Target, maintenance system killer protein: MQRTAYHINEVLKLLDKAKDDGATVNMKAWTQDGQTIDYTGWLVRGGSWRGGFHRLVNPANGEVRTVPDIFIFNFLGKPVYL

Starting antibody Fv, numbered sequentially along each chain: VH: QVQLVQSGAEVKKPGSSVKVSCKASGGFISVYSISWVRQAPGQGLEWMGWINSLSDRTNYAQKFQGRVIITADESSNTAYMELNSLKSEDTAVYYCAKAARTTYTPDSLKPTIYFDIWGQGTMVTVSS VL: DIVLTQTPLSLPVSLGDQASISCRSSQSLQLSKGNTRLHWYLQKPGQSPKLLIYKASNRESGVPDRFSGSGSGTDFTLKISRVEAEDLGVYFCSQGLYSSGVTFGAGTKLELK

Structure prediction before any mutation:
């Protein structure tokens, strides 16, 4: 069976694993002002379980972005549910 | 274009240590996974370990655990491999190599490691 | 520990010959469909290894189409359809995961008869 969606808790575990593996992820997230951002081929620098966020790094230019965990709505091309 | 340039050849005595450098250009060492691989004269390739500076994580081959230290310095854009307690069988060419990036997909959550960019190699000779 | 066994260890050829190099693994290298952790390198005399084939069958950029990789599970083959002088050297297969590290085959020396 092909995967159709990810639970947010799965996404967070996979982000932590991607950090350890040095793997990139494809994901999409909302911004505070209701826009969307595509993170295509980004590395995971870290996160905070208490703060409810992860930090992603664009390996092409070194840009770091802080992404609230609950704003992630697409992961590896699949929807994210809570 | 990413290039990896290594430090020059070294001659060492048994019991001493060596530290080989691997400077990246055309990219950022801090976002790479860098491995060290050695090749004794006339022999095959032997993986020693890797570093991912984003995770502050290293992984060393069991054979070298306790003797090898792999580090990276973002400010100089350079990775290092230090091998301690040198013996004559440590005589080899030492390569740094950059792993190709692997993206997770729904069908693949175990990224494989393979090396798309190699340094030129550093000959380390251990003799009394 | 995963062991990669390459055969033959030495492969004498004439220019223009087809060459075939085998790599056999002690364990399956299949991660998922289309995702195999087996790779091939060429080390020309006096040079660093260079990546040829990744994930069993994908040619690296700049690698001529006379090189092809195939196989799955435990048995893998690198083929060269028409050997040229620049193809001479030692071919290594490798396998790896970040969690368990990398191993290499012993190498196959492609050399002129």
């Amino acid at each position: 069976m092909q995967r159709t969606a990810y639970h947010i808790n799965e996404v967070l575990k996979l982000l932590d694993k991607a950090k350890d593996d040095g793997a990139t992820v494809n994901m999409k997230a909302w911004t505070q002002d209701g826009q969307t951002i595509d993170y295509t081929g980004w590395l995971v620098r870290g996160g905070s379980w208490r703060g409810g966020f992860h930090r992603l790094v664009n390996p092409a230019n070194g840009e770091v972005r802080t992404v609230p965990d609950i704003f992630i709505f697409n992961f590896l091309g699949k929807p994210v549910y809570l | 274009q990413v290039q990896l340039v290594q430090s020059g050849a070294e001659v060492k005595k048994p019991g001493s240590s060596v530290k080989v450098s691997c400077k990246a250009s055309g990219g950022f060492i801090s976002v790479y996974s860098i491995s060290w691989v050695r090749q004794a004269p006339g022999q095959g390739l032997e993986w020693m370990g890797w570093i991912n500076s984003l995770s502050d994580r290293t992984n060393y081959a069991q054979k070298f655990q306790g003797r090898v230290i792999i580090t990276a310095d973002e400010s100089s854009n350079t990775a290092y491999m230090e091998l301690n307690s040198l013996k004559s069988e440590d005589t080899a060419v030492y390569y740094c190599a950059k792993a190709a990036r692997t993206t997770y997909t729904p069908d693949s959550l175990k990224p494989t490691i393979y090396f798309d960019i190699w340094g030129q190699g550093t000959m380390v000779t251990v003799s009394s | 520990d995963i062991v990669l066994t390459q055969t033959p260890l030495s492969l004498p050829v004439s220019l223009g010959d087809q060459a075939s190099i085998s790599c056999r693994s002690s364990q399956s290298l299949q991660l998922s469909k289309g995702n195999t952790r087996l790779h091939w390198y060429l080390q020309k005399p006096g040079q660093s290894p260079k990546l040829l084939i990744y994930k069993a069958s994908n040619r690296e950029s700049g690698v001529p189409d006379r090189f092809s990789g195939s196989g799955s599970g435990t048995d893998f083959t690198l083929k060269i359809s028409r050997v040229e002088a620049e193809d001479l050297g030692v071919y290594f297969c490798s396998q790896g995961l970040y969690s368990s590290g990398v191993t290499f085959g012993a190498g196959t020396k492609l050399e002129l008869k």

All structures, and every verdict on binding, were computed rather than measured.

## Trial 1: Across the heavy-chain loops

Mutating heavy-chain phenylalanine 28 to isoleucine, leucine 54 to glycine, proline 106 to lysine and leucine 109 to arginine was predicted to disfavor binding. Gly54 traded packing against target Leu43 and Arg45 for a backbone hydrogen bond, and Lys106 only grazed proline's former partners. Arg109 hydrogen-bonded to target Tyr6 but sat near target Arg3, a possible source of repulsion. The starting design stayed.

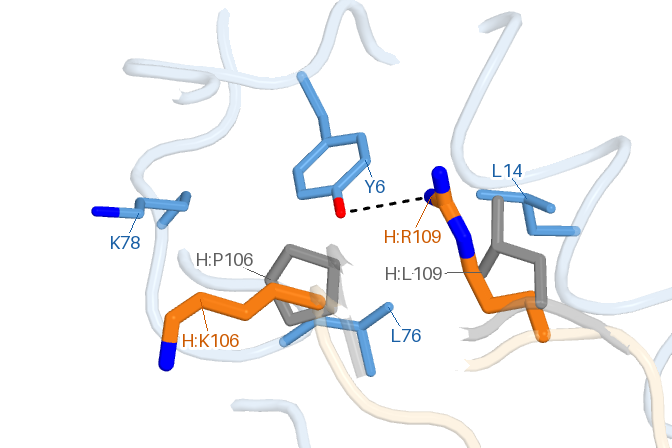
Heavy-chain leucine 109 to arginine and proline 106 to lysine (old side chains gray, new orange), with target Tyr6, Leu14, Leu76 and Lys78 (blue). In every panel, a dashed line is a polar contact in that particular model; only those that persist from model to model count as bonds in the text.

## Trial 2: Smaller side chains

Heavy-chain phenylalanine 28 to isoleucine, arginine 101 to threonine and lysine 110 to glutamine made the modelled binder stickier. Ile28 still rested against target Asn61, Thr101 shifted from target Pro59 to Thr24, and Gln110 removed a positive charge near target Lys17, perhaps easing repulsion. All three were carried forward.

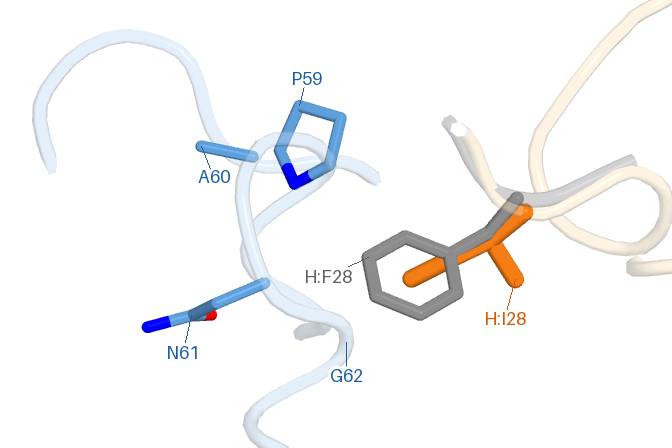
Heavy-chain phenylalanine 28 to isoleucine, beside target Pro59 and Asn61.

## Trial 3: Polar exchanges

Following heavy-chain arginine 57 to lysine, threonine 101 back to arginine and threonine 102 to asparagine, predicted binding strengthened. Lys57 formed a salt bridge with target Asp20, where arginine had bonded to the backbone. Arg101 reached both target Thr24 and Pro59, while Asn102 preserved the backbone pairing with Thr24. The new charge pair may have helped, and this became the best design so far.

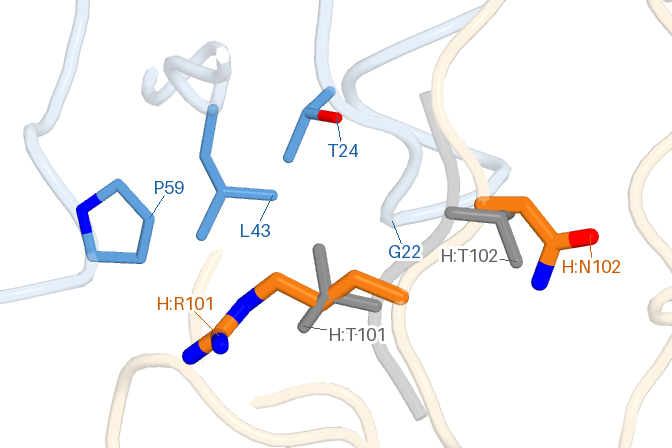
Heavy-chain threonine 101 to arginine and threonine 102 to asparagine, near target Thr24 and Pro59.

## Trial 4: Three leucines

With heavy-chain serine 55, tyrosine 104 and proline 106 each mutated to leucine, computed association was strongly disfavored relative to the best design so far. Tyr104 had nestled among target Lys17, Ala18, Ala23 and Leu76 and hydrogen-bonded to Lys17 and Asp21. Leucine offers neither its ring nor its hydroxyl, though this rejected variant could not be placed reliably.

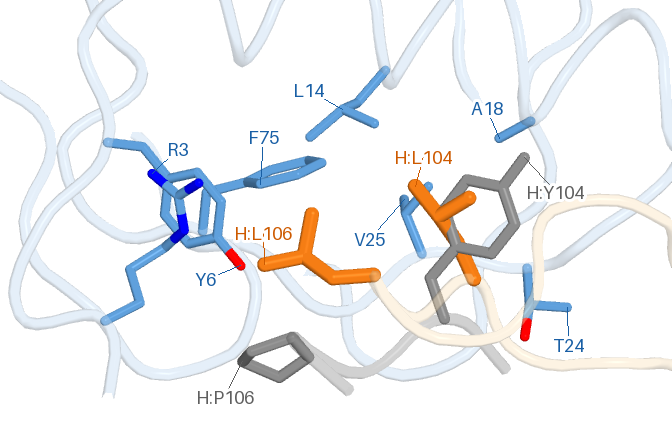
Heavy-chain tyrosine 104 and proline 106 to leucine, with target Tyr6, Leu14 and Ala18.

## Trial 5: An isoleucine and two threonines

Heavy-chain isoleucine 28 to valine, threonine 103 to serine and threonine 105 to methionine sharply disfavored predicted binding and were dropped. Val28 lost target Asn61, and heavy-chain Pro106 lost target Lys78. Ser103 kept its hydrogen bond to target Thr24, however, and these modest changes hardly explain so large a setback.

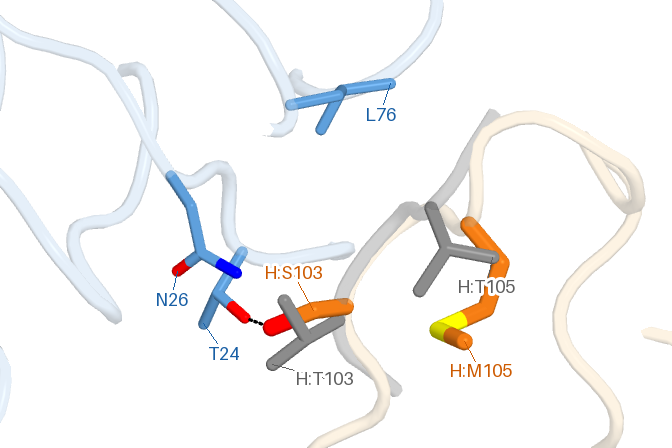
Heavy-chain threonine 103 to serine and threonine 105 to methionine, near target Thr24, Asn26 and Leu76.

## Trial 6: Aspartate, leucine and alanine

Heavy-chain leucine 54 to aspartate, tyrosine 104 to leucine and proline 111 to alanine left the modelled binder far less sticky and were discarded. Asp54 gained a salt bridge with target Arg45, and Ala111 still touched target Asp21. Leu104, however, lost the hydrogen bonds to target Lys17, Ala18 and Asp21, probably outweighing any gain.

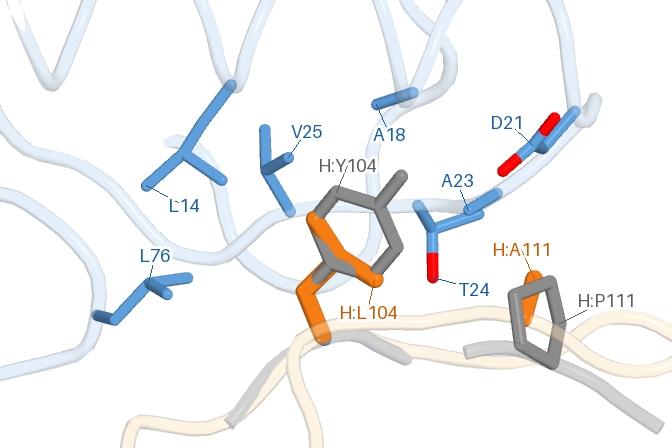
Heavy-chain tyrosine 104 to leucine and proline 111 to alanine, with target Asp21, Ala23 and Leu76.

## Trial 7: Rearranging rings

After heavy-chain arginine 101 to lysine, tyrosine 104 to histidine and proline 111 to tyrosine, plus light-chain tyrosine 98 to threonine, predicted binding was much weaker. Heavy-chain His104 bonded to the backbone of target Leu14 but gave up Lys17, Asp21, Ala23 and Leu76, suggesting that a smaller ring cannot span this site. Heavy-chain Lys101 and light-chain Thr98 made only glancing contact. None was kept.

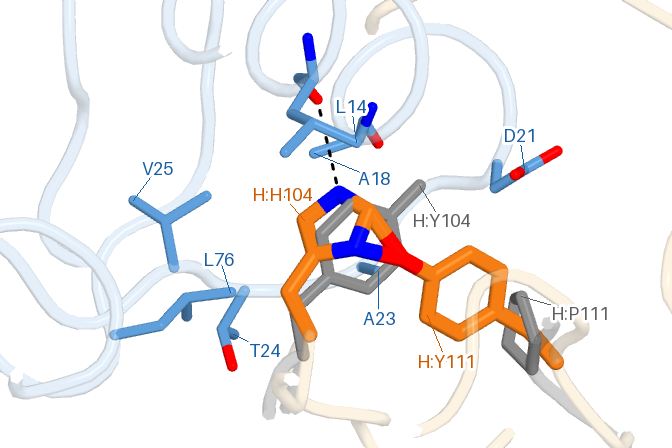
Heavy-chain tyrosine 104 to histidine and proline 111 to tyrosine, near target Leu14, Ala18 and Asp21.

## Trial 8: Redistributing charge

For the binder carrying heavy-chain serine 55 to arginine, arginine 101 to glutamate and threonine 103 to isoleucine, computed association fell far behind the best design so far. Arg55 reached the backbone of target Asp20, but Glu101 lost target Pro59, and Ile103 had no hydroxyl to bond with target Thr24. The set was dropped.

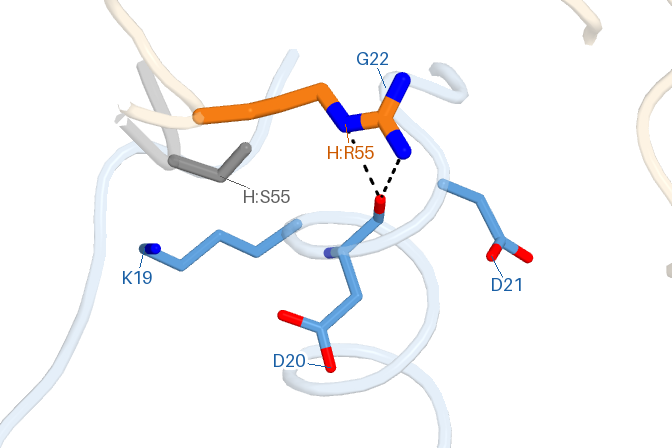
Heavy-chain serine 55 to arginine, beside target Lys19, Asp20, Asp21 and Gly22.

## Trial 9: Neutral polar groups

Heavy-chain leucine 54 to glutamine, tyrosine 104 to asparagine and proline 106 to threonine were predicted to disfavor binding heavily and were rejected. The original residues had covered target Leu43 and Leu76, which polar replacements may suit poorly. The modelled complex was too uncertain to reveal new contacts.

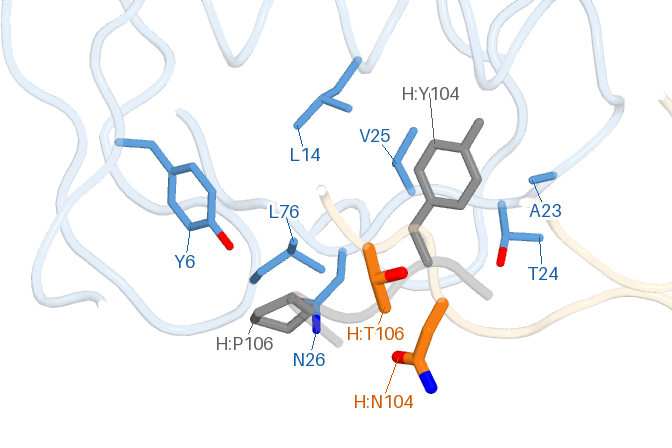
Heavy-chain tyrosine 104 to asparagine and proline 106 to threonine, with target Leu14, Ala23 and Leu76.

## Trial 10: Resizing nonpolar residues

Heavy-chain valine 31 to isoleucine, proline 106 to alanine and leucine 109 to glycine made the binder much less sticky in the prediction. Ile31 kept valine's partners, but Ala106 lost target Leu76 and Gly109 scarcely reached target Leu14. Heavy-chain Tyr104 also lost hydrogen bonds, suggesting that its neighbors help position it. These mutations were discarded.

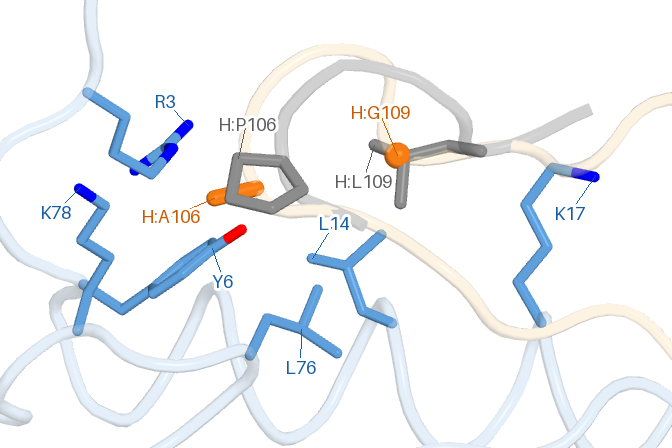
Heavy-chain proline 106 to alanine and leucine 109 to glycine, near target Leu14, Lys17 and Leu76.

## Trial 11: Glutamate, serine and methionine

Following heavy-chain serine 55 to glutamate, threonine 103 to serine and tyrosine 104 to methionine, the antibody was expected to bind far more weakly. Met104 lay against target Leu14, Val25 and Leu76 without tyrosine's side-chain hydrogen bonds, and Ser103 lost the bond to target Thr24. Greasy contact apparently could not compensate, and nothing was retained.

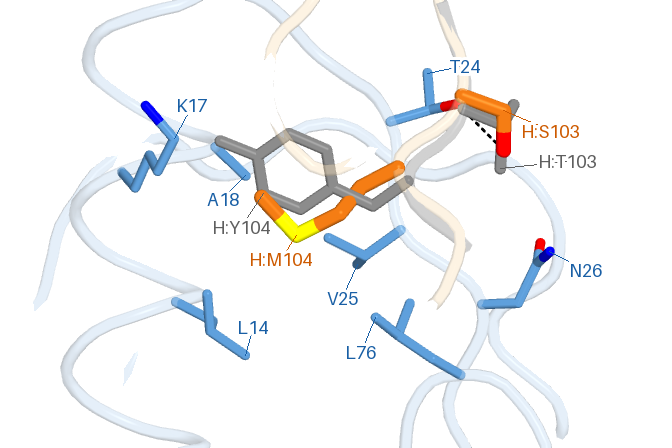
Heavy-chain tyrosine 104 to methionine and threonine 103 to serine, with target Leu14, Thr24 and Leu76.

## Trial 12: Loops on both chains

With heavy-chain tyrosine 32 to asparagine and aspartate 56 to glutamate, plus light-chain serine 99 to glycine and glycine 101 to serine, predicted association was favored over the best design so far. None of these positions consistently touched the target before or after, and heavy-chain Ser55 loosened from target Lys19, so the contacts do not explain the gain. All four were carried forward.

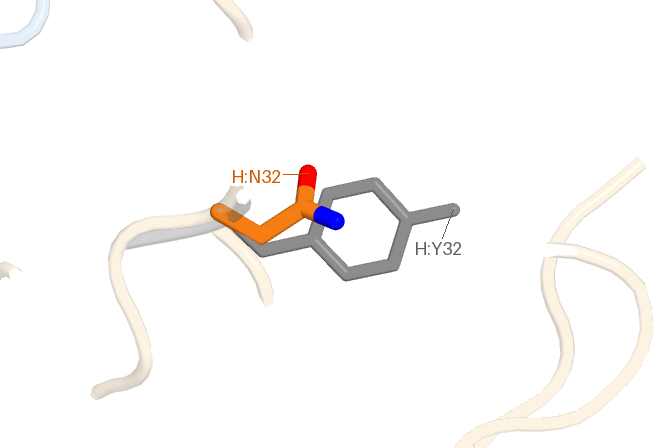
Heavy-chain tyrosine 32 to asparagine, with no target residue close enough to draw.

## Trial 13: A lysine and two tyrosines

Heavy-chain lysine 57 to alanine and tyrosine 104 to valine, with light-chain tyrosine 98 to asparagine, strongly disfavored computed binding and were dropped. Target Asp20 lost both its salt bridge to the heavy chain and its backbone hydrogen bond to the light chain. Heavy-chain Val104 found nonpolar contacts but could not reproduce tyrosine's side-chain hydrogen bonds.

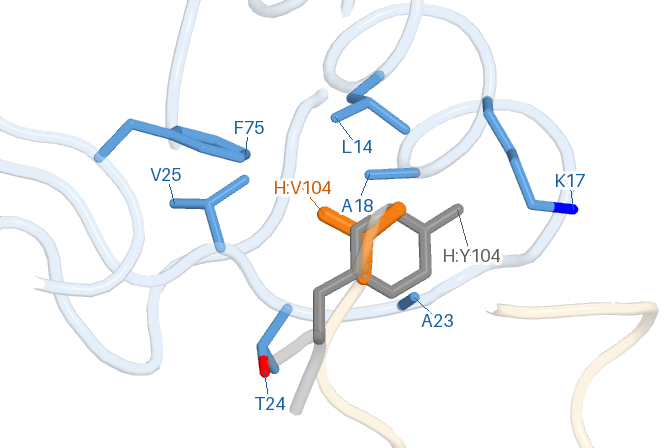
Heavy-chain tyrosine 104 to valine, among target Leu14, Lys17, Ala18 and Val25.

## Trial 14: Relocating a proline

Heavy-chain serine 55 to tryptophan, asparagine 102 to proline, tyrosine 104 to serine and proline 106 to alanine rendered the modelled binder far less sticky and were rejected. No dependable structure emerged. Asn102 had paired backbones with target Thr24, an arrangement that proline, rigid and lacking an amide hydrogen, might disrupt.

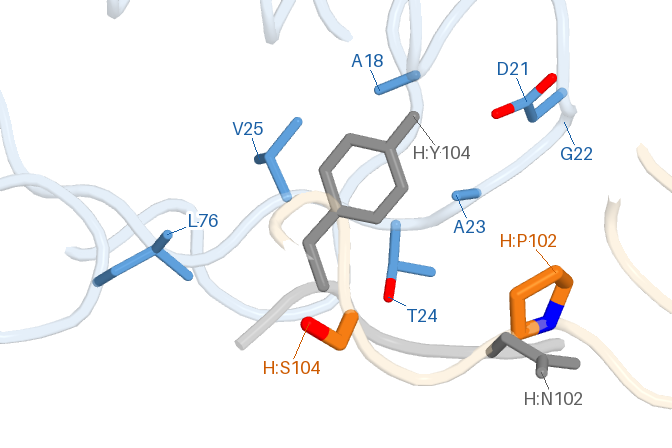
Heavy-chain tyrosine 104 to serine and asparagine 102 to proline, with target Asp21, Ala23 and Thr24.

## Trial 15: Proline, glycine and aspartate

After heavy-chain asparagine 52 to proline, serine 55 to glycine and leucine 109 to aspartate, predicted binding weakened greatly. Pro52 lost asparagine's hydrogen bonds to the backbone of target Lys19 and Asp20, and the heavy-chain Lys57 salt bridge vanished too. Asp109 left target Leu14, an unsuitable partner for a charge. The set was discarded.

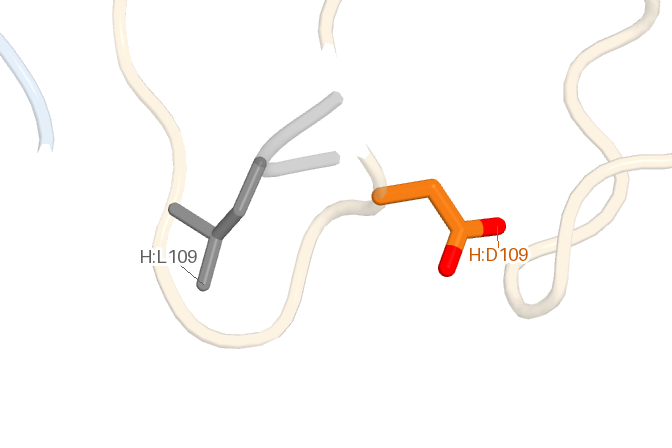
Heavy-chain leucine 109 to aspartate, with the old binder overlaid on the new pose and no target residue close enough to draw.

## Trial 16: Larger side chains

For the binder carrying heavy-chain valine 31 to phenylalanine, serine 55 to asparagine and glutamine 110 to arginine, computed association was disfavored relative to the best design so far. Phe31 added target Val57 and Gly62, but heavy-chain Ile28 lost target Asn61. Arg110 also restored a possibly repulsive charge near target Lys17. None was kept.

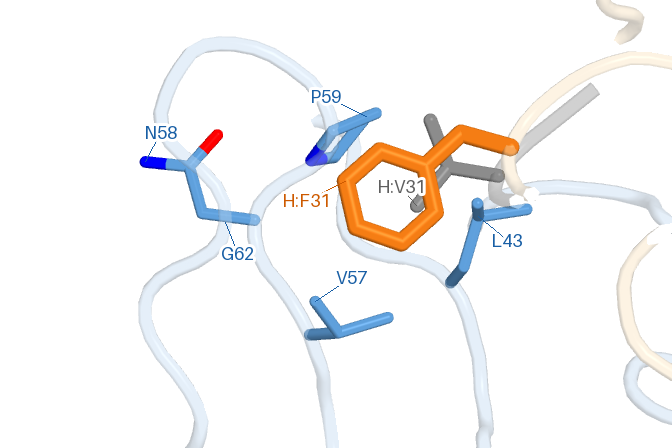
Heavy-chain valine 31 to phenylalanine, beside target Leu43, Val57, Pro59 and Gly62.

## Trial 17: Proline, glutamine and lysine

Heavy-chain isoleucine 28 to proline, asparagine 102 to glutamine and threonine 103 to lysine were predicted to disfavor binding and were dropped. Gln102 maintained the backbone pairing with target Thr24. The likelier costs were Lys103 losing threonine's hydrogen bond to that residue and Pro28 losing target Asn61.

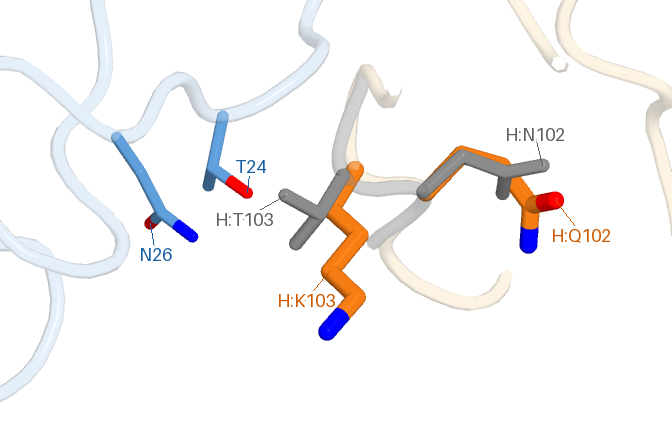
Heavy-chain asparagine 102 to glutamine and threonine 103 to lysine, near target Thr24 and Asn26.

## Trial 18: An acid and three hydroxyl positions

Heavy-chain leucine 54 to glutamate, serine 55 to alanine and tyrosine 104 to serine, plus light-chain tyrosine 98 to leucine, made the modelled binder much less sticky and were rejected. Heavy-chain Glu54 gained a salt bridge with target Arg45, but little Ser104 lost target Lys17, Asp21, Ala23 and Leu76. Light-chain Leu98 let go of target Asp20, whose salt bridge also disappeared.

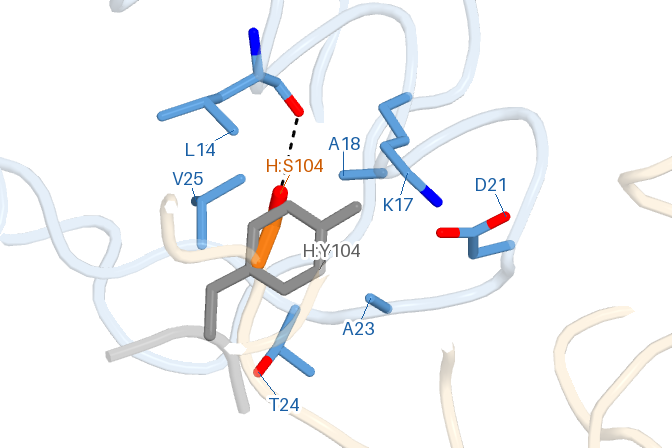
Heavy-chain tyrosine 104 to serine, among target Leu14, Lys17, Ala18 and Asp21.

## What this target wants

The best design came from trial 12 and was predicted to bind far better than the start, with a confidently modelled interface. It carried new heavy-chain residues Ile28, Asn32, Glu56, Lys57, Asn102 and Gln110, plus light-chain Gly99 and Ser101.

Final design: VH: QVQLVQSGAEVKKPGSSVKVSCKASGGIISVNSISWVRQAPGQGLEWMGWINSLSEKTNYAQKFQGRVIITADESSNTAYMELNSLKSEDTAVYYCAKAARNTYTPDSLQPTIYFDIWGQGTMVTVSS VL: DIVLTQTPLSLPVSLGDQASISCRSSQSLQLSKGNTRLHWYLQKPGQSPKLLIYKASNRESGVPDRFSGSGSGTDFTLKISRVEAEDLGVYFCSQGLYGSSVTFGAGTKLELK

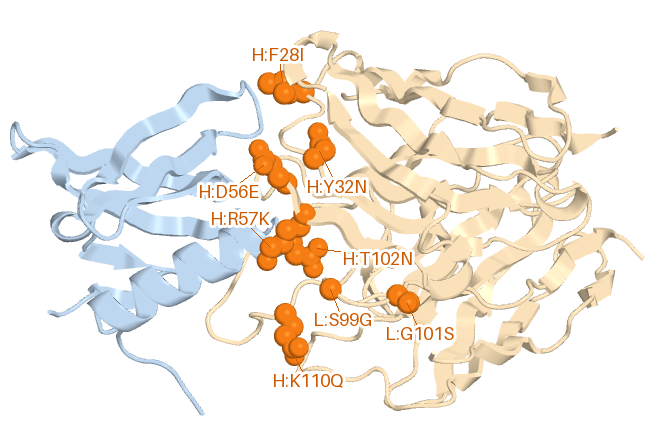
The final complex, with the target pale blue, the binder pale orange and side chains differing from the start as orange spheres.

Above all, the predictions favor tyrosine at heavy-chain position 104, combining packing around target Ala18, Ala23 and Leu76 with hydrogen bonds to Lys17 and Asp21. Every trial replacing it fared far worse, although it was never mutated alone. Nearby, they favor heavy-chain backbone pairing with target Thr24 at positions 102 and 104, threonine's hydroxyl at 103, and nonpolar Pro106 and Leu109 against target Leu76 and Leu14.

Around target Asp20, they favor a positive charge from heavy-chain Lys57 and hydrogen bonds from heavy-chain Asn52 and light-chain Tyr98. Moderately sized nonpolar residues at heavy-chain positions 28, 31 and 54 suit the patch formed by target Leu43, Pro59 and Asn61.

Although mutations always came in groups, the predictions argue against shrinking or charging heavy-chain positions 106 and 109, and against trading established hydrogen bonds for extra packing or a salt bridge elsewhere.